Mutations in a minibinder against an AMP-binding enzyme C-terminal domain

The target is an AMP-binding enzyme C-terminal domain-containing protein from the Terrabacteria group.

Target sequence: MAGYRIGPFDVESVLVQHERVVEAAVIGVPDTLRGEVLEAFVVPRPGTPPGEDLVTDLQQLVKRKFAAHAYPRAVHLTDQLPKTPSGKIQRSLLRRQSTQTTGRPQAGPTGETNS

Starting binder sequence: SDEDVEEARRIIREVESIAEQSGDDDDDREDVLDYLRSALYAFLDAESLEDQIRVLESAIRFAEEQGEEAFAEIIVMLKSLLRRVRERLAAESQ

This is the structural model for those sequences.
Amino acid sequence: MAGYRIGPFDVESVLVQHERVVEAAVIGVPDTLRGEVLEAFVVPRPGTPPGEDLVTDLQQLVKRKFAAHAYPRAVHLTDQLPKTPSGKIQRSLLRRQSTQTTGRPQAGPTGETNS
Amino acid sequence: SDEDVEEARRIIREVESIAEQSGDDDDDREDVLDYLRSALYAFLDAESLEDQIRVLESAIRFAEEQGEEAFAEIIVMLKSLLRRVRERLAAESQ
């Protein structure tokens, strides 16, 4: 079914339902093998134990909610999500943070993406 | 092919042109431009025509989902490039 696709917003809506999640954002990242993969950024509730138990639980939650194979390839726990003054999540900054977490620099505000 | 590489670089220049016109206060537009830039560099780095097709398809879908007229010309350019790569794949698969 060429038109069926689990997108970032579908995954976000599931993640925010989790009792230990304060808020979540999901971005798509271009991928040569799959075209696009999903990465999630999650703000956990204060007091959540550190470690990968929440990450695994969230990935399993998405897997259980969707029949397809489109769960996030990575779940990043963070203290807060970047937002505009109006409160809107700044997804461009999340995309750049994903690159910094993996150690690869990406374009800053000036738009330089290579070299 | 060299023609496809040149077209991809032309699309990158168009992406940068839109970024200069938009300023810094439109995060949604910047996110699309960042996605497209990443997809086009992935296109240039791809080792097969099939990989090129997959990343172009994702770029087109991402830009279309935003629904902004600012990306209409880029979408046309991406679709034209995709058609060329698909034709090349079909010819080379004989």

All structures here are models, and the effects on binding are estimates that no experiment has tested.

The first candidate is Y35E, and its predicted grip on the target is far looser than the starting binder's. In helix 2 of the binder, Y35 lies against target G28, P30, E36 and R95 and hydrogen-bonds to E36. The variant has no reliable pose, plausibly because glutamate removes the broad ring and brings negative charge toward E36.

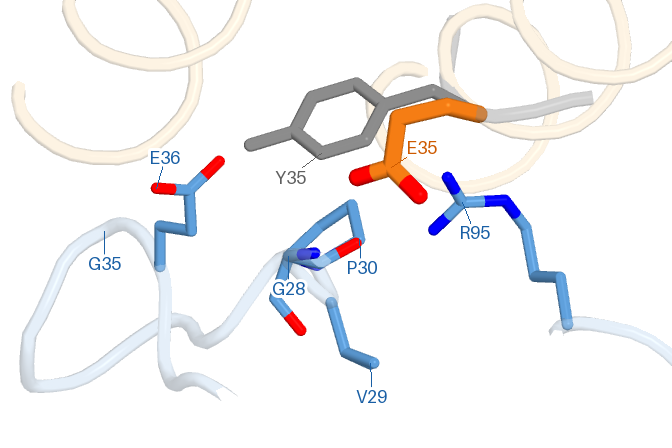
Y35E overlaid on the starting pose near target G28, P30, E36 and R95, with the old side chain gray, the new one orange and target residues blue. Throughout, dashed lines are the polar contacts of just the one model drawn; the description keeps to bonds found in a majority of the models.

Introducing D27L+D28W+D31L+Y35R is predicted to impair binding severely. The three helix 2 aspartates had supplied hydrogen bonds to target R91 and S92 and salt bridges to K88 and R95. Hydrophobic side chains cannot replace these, and the Y35 ring goes too. No convincing complex emerges, and the damage cannot be assigned to one mutation.

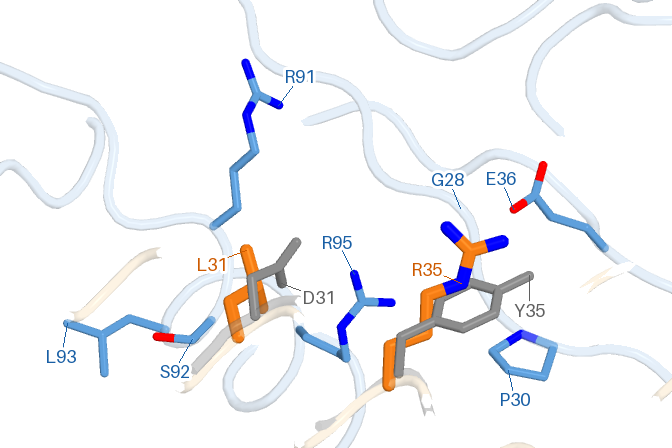
Y35R and D31L overlaid on the starting pose near target P30, E36, R91, S92 and R95.

The D34Y candidate is predicted to bind much worse. Binder D34, also in helix 2, forms a salt bridge with target R96, whereas the tyrosine variant finds no dependable placement. A bulky neutral ring seems a poor substitute for a small acid facing this arginine-rich helix.

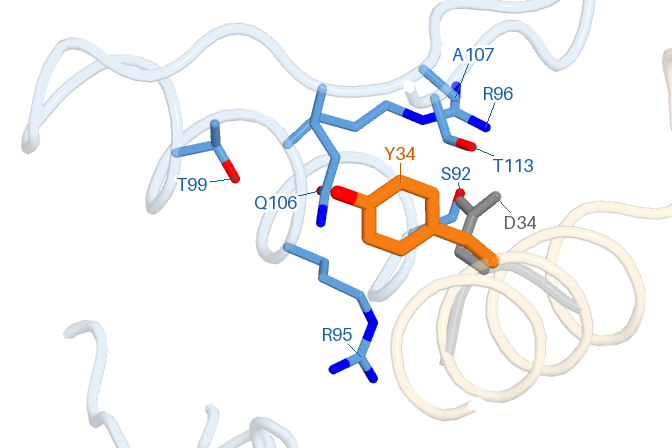
D34Y overlaid on the starting pose near target S92, R95 and R96.

D51S gives a predicted gain in affinity. In binder helix 3, the aspartate only rests against target T32, while serine hydrogen-bonds to that residue's backbone. A small hydroxyl likely suits the loop because it can donate a hydrogen bond and carries no charge. Binder D27 also gains a hydrogen bond to target Q90. This candidate becomes the template for further mutations.

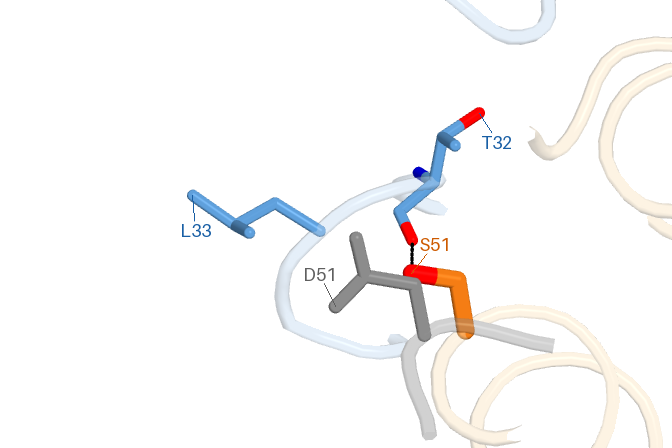
D51S beside target T32 and L33.

With D27A, the modelled grip is about as tight as the template's. The aspartate contacts target T84 and hydrogen-bonds to Q90, while alanine merely grazes T84, K88 and I89. Binder D31 loses touch with target S92, but binder R54 and V55 engage the target's T32–L33 loop more, which may compensate. The template is unchanged.

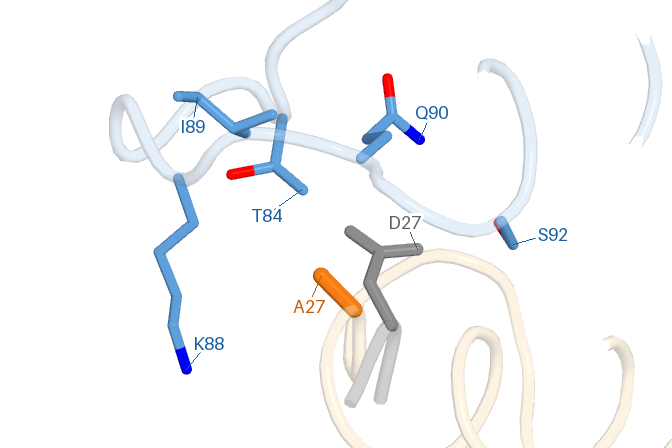
D27A near target T84, K88, I89 and Q90.

Introducing E65N has essentially no predicted effect on binding. This helix 3 glutamate pairs with target R5 in the starting model but only brushes it in the template, and asparagine makes no lasting contact. The acid appears dispensable, and the mutation is not kept.

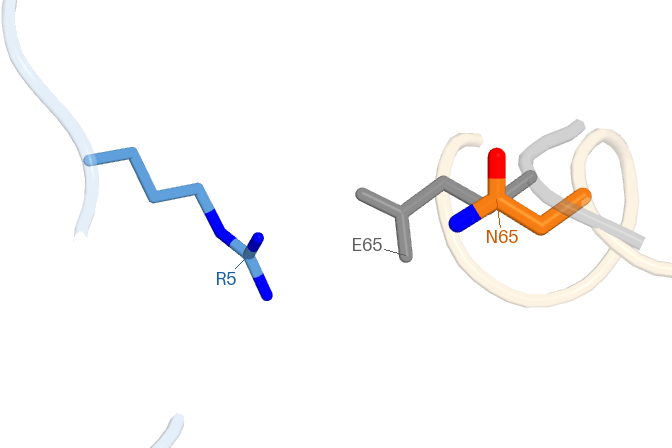
E65N near target R5.

The D27S+D28E+A42R+D45G candidate is expected to bind far worse, and its placement is uncertain. All four sites are in binder helix 2. D27 had bonded to target Q90 and D28 to K88, while A42 sat just within reach of T32 and D45 had no stable partner. Crowding by the new arginine is one possible cause, but this combination cannot establish it.

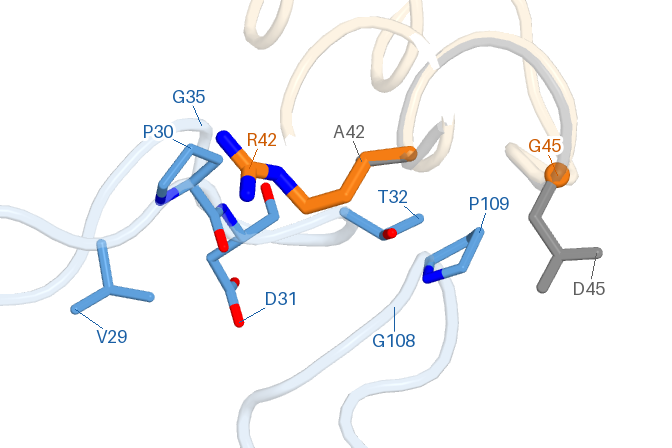
A42R and D45G overlaid on the template's pose near target P30, D31 and T32.

R61A brings a predicted loss of affinity. From binder helix 3, R61 forms a salt bridge with target E36 and lies against R5 despite their like charges. Alanine reaches neither, which suggests that the arginine's contacts outweigh any repulsion.

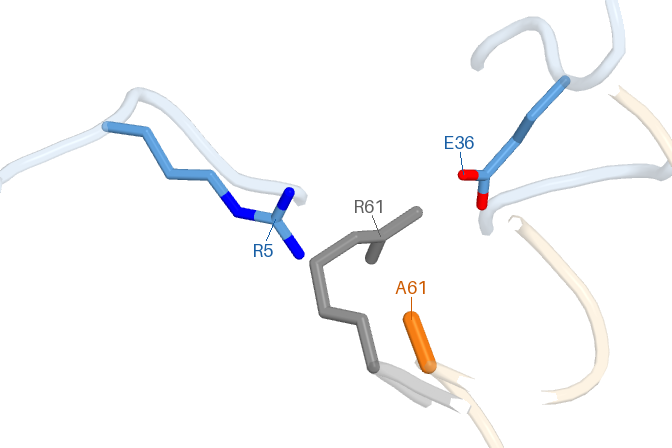
R61A near target R5 and E36.

The grip of S58P is expected to be far looser. Binder S58 sits lightly against target G35 and E36, and the proline variant yields no trustworthy pose. So little direct contact is at stake that the likelier cause is distortion of helix 3, since proline lacks the backbone NH that a helix uses for hydrogen bonding.

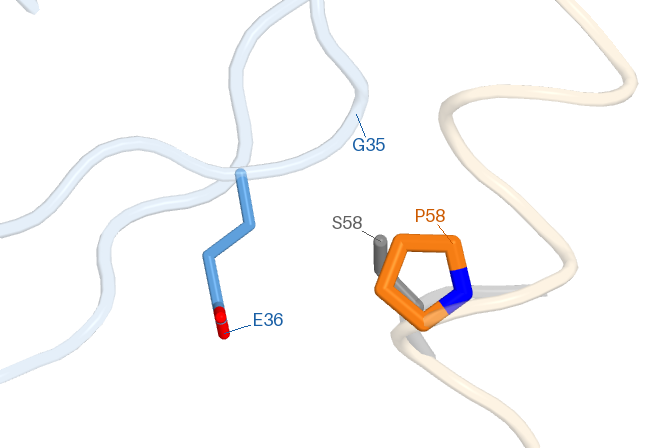
S58P overlaid on the template's pose near target G35 and E36.

Introducing F62Y is predicted to improve binding. The helix 3 phenylalanine only skims target E36 and R95, whereas tyrosine hydrogen-bonds to R95. The added hydroxyl apparently gives the arginine a partner while preserving the ring. Elsewhere, binder D27 trades its bond to target Q90 for bonds to R91 and S92, and binder D31 loses its bond to the S92 backbone. The template now carries D51S+F62Y.

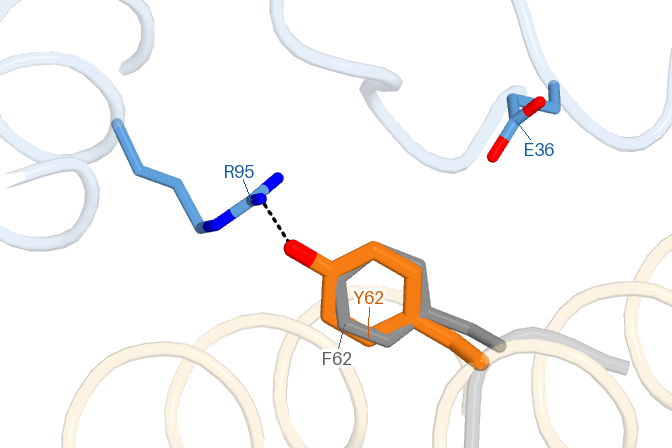
F62Y beside target E36 and R95.

The A42T candidate is predicted to bind worse. Binder A42 makes only glancing contact with target D31 and T32, while threonine presses against both and against P30, and the binder shifts. The added contact may reflect crowding, with the branched side chain nudging helix 2 out of place.

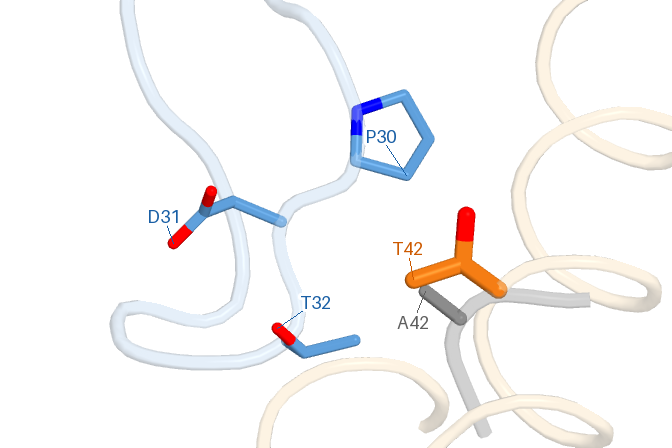
A42T beside target P30, D31 and T32.

Y35H+A46K+S51A+R54Q gives a large predicted loss of affinity, with no credible pose. The binder gives up the Y35 side chain that covers target P30 and R95, the S51 hydroxyl that bonds to the T32 backbone, and the R54 side chain that bonds to the L33 backbone and lies along R34. A46, in a binder loop, was only marginally in contact with T32. Several supports change together, so their shares are unknown.

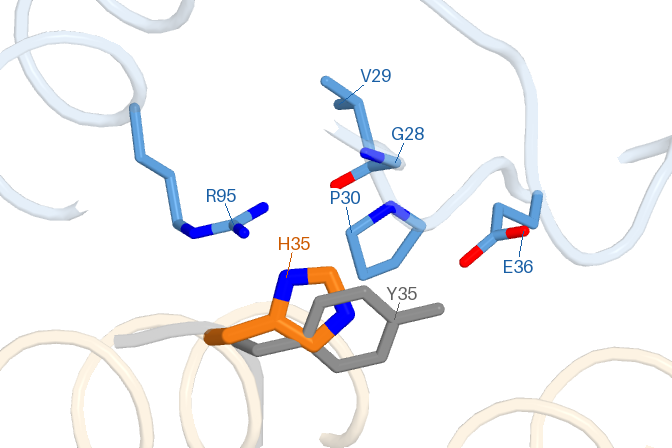
Y35H overlaid on the template's pose near target P30, E36 and R95.

For D31Y+D34E+S58E+R61Q, the computed grip is far looser, and the binder cannot be placed with confidence. The mutations remove the salt bridges from binder D31 to target R95 and from binder R61 to target E36, lengthen the acid facing R96, and put a new acid near E36. Lost pairing and new repulsion could both contribute.

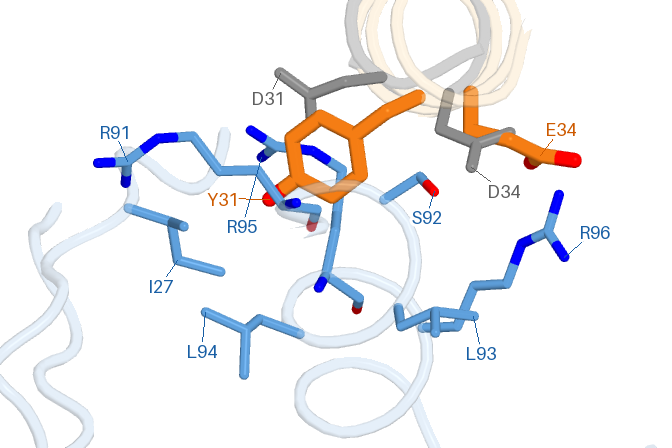
D31Y and D34E overlaid on the template's pose near target R91, S92, R95 and R96.

Introducing D45G alone leaves predicted binding about the same. This aspartate, at the end of binder helix 2, is only fleetingly near target T32, so glycine gives up little. Binder S51 and V55 settle against T32, and S58 bonds to the target's G35 backbone, without a net benefit. The template stays as it is.

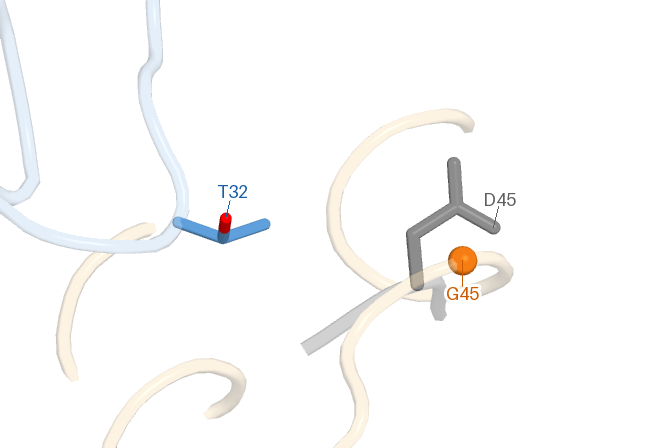
D45G near target T32.

The E65R candidate is expected to bind worse. The glutamate's contact with target R5 is faint, and arginine finds no steady partner, but binder R61 loses its hold on target R5 and E36. Since neutral asparagine is tolerated here, the likely trouble is added positive charge or bulk beside two existing arginines.

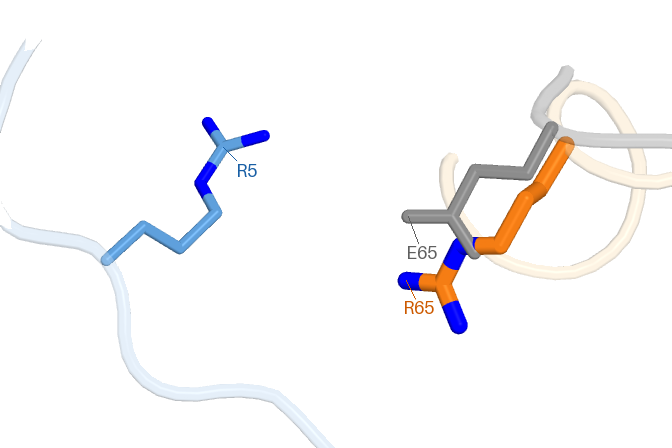
E65R near target R5.

R61H results in a predicted loss of affinity. Like alanine, histidine keeps neither the binder's salt bridge to target E36 nor its contact with R5. Being shorter than arginine and mostly uncharged, it seems to lack both the reach and the charge this site favors.

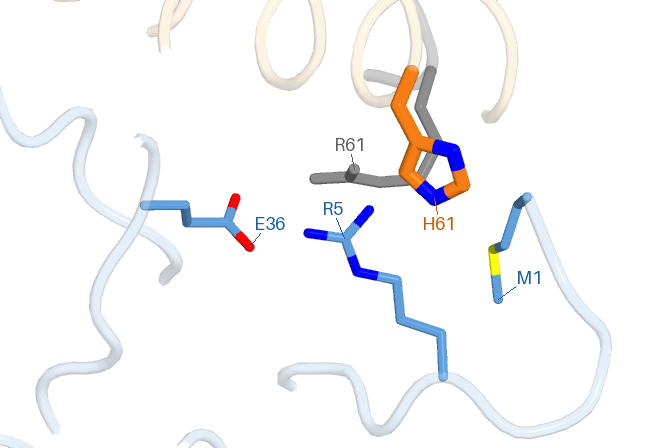
R61H near target R5 and E36.

The V55W variant's modelled grip is far looser. In binder helix 3, V55 is in light contact with target P30, D31 and G35, and with tryptophan no well-defined complex appears. The large ring probably cannot fit where this target loop approaches the helix.

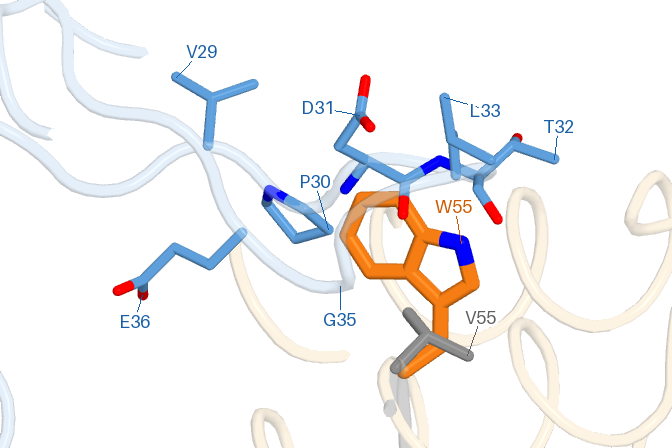
V55W overlaid on the template's pose near target P30, D31, T32 and G35.

Introducing E30K+S38I+A42L+R61E is predicted to impair binding severely. The charge reversals remove salt bridges from binder E30 to target R96 and from binder R61 to target E36. The binder adopts a different pose: position 38 leaves target P30 for G28 and L38, and position 42 leaves D31 and T32 for H69 and A70. The new hydrophobic contacts do not appear to compensate, though no single cause is isolated.

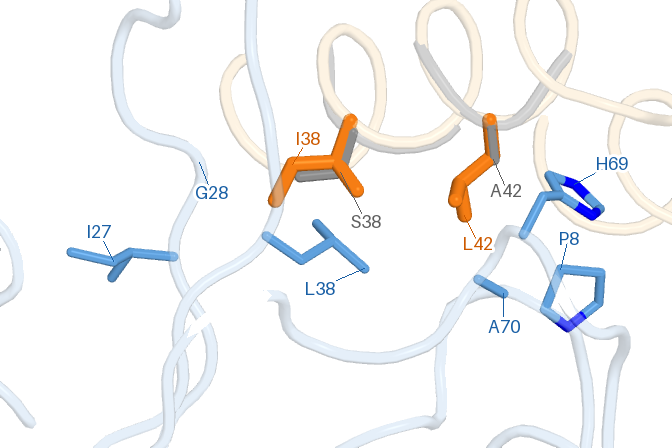
S38I and A42L near target G28, L38, H69 and A70, with the template overlaid on the variant's pose.

The D24E+D27A+D45G+G67N candidate is predicted to bind better. Binder loop positions 24 and 67 have no lasting target contact before or after, A27 gives up hydrogen bonds to target R91 and S92, and G45 loses a faint touch on T32. The pose shifts, with binder D34 gaining contact with target S92 and a salt bridge to R95, and the backbone of binder D31 bonding to R95. In exchange, binder E30 loses target R96, binder D31 loses S92, and Y35 loses its hydrogen bond to E36. The new pairing with R95 may explain the gain, but no one mutation can be credited, and D27A and D45G each made little difference alone. All four are kept.

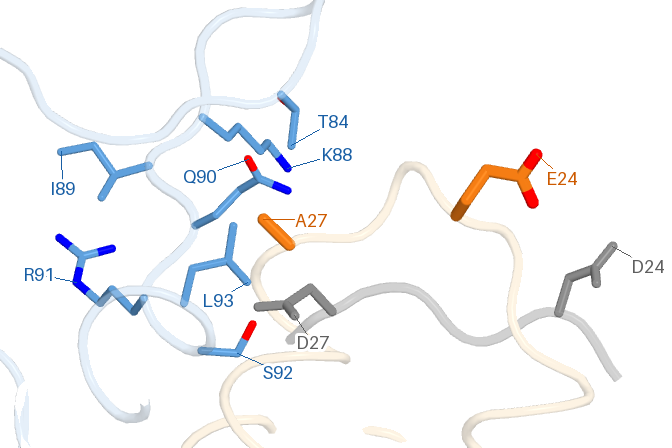
D27A and D24E, shown with target T84, K88, I89, R91 and S92.

The best design is therefore D24E+D27A+D45G+D51S+F62Y+G67N. It has a confidently modelled interface and is predicted to bind far better than the starting binder.

Final binder sequence: SDEDVEEARRIIREVESIAEQSGEDDADREDVLDYLRSALYAFLGAESLESQIRVLESAIRYAEEQNEEAFAEIIVMLKSLLRRVRERLAAESQ

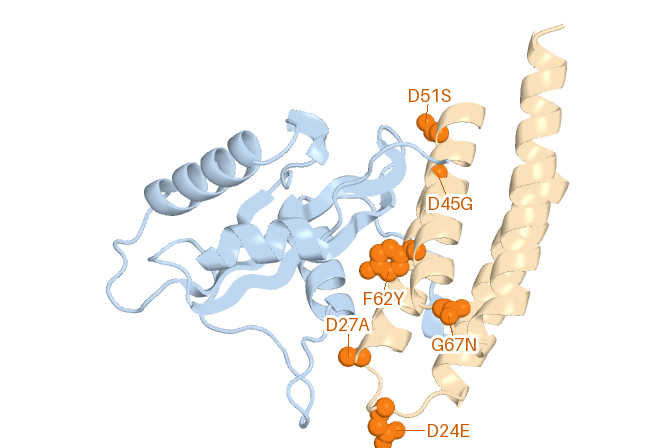
The final complex, with the target pale blue, the binder pale orange and side chains that differ from the start as orange spheres.

The predictions favor a binder that meets the target's basic residues with acids: D28 for K88, D31 for R95, and D34 for R95 and R96. Of these, only D34 was mutated alone. They also favor tyrosine at binder position 35, spread over target G28 to P30, E36 and R95, and at 62, where the hydroxyl reaches R95. Binder S38 and A39 rest on target P30, and Y41 on G108 and P109.

Along the target's T32 to G35 stretch, the models favor backbone hydrogen bonds from binder S51, R54 and S58, with compact side chains at 42 and 55. Arginine is the best residue tried at binder position 61, although the final model shows its contact with target R5 without a clear bridge to E36. Binder E65 pairs with R5 in that model but appears replaceable by a neutral residue, and positions 27 and 45 need no acid. The changes predicted to be worth avoiding are an acid at 35, a bulky neutral residue at 34, added bulk at 42 or 55, proline at 58, loss of the arginine at 61 and a new arginine at 65.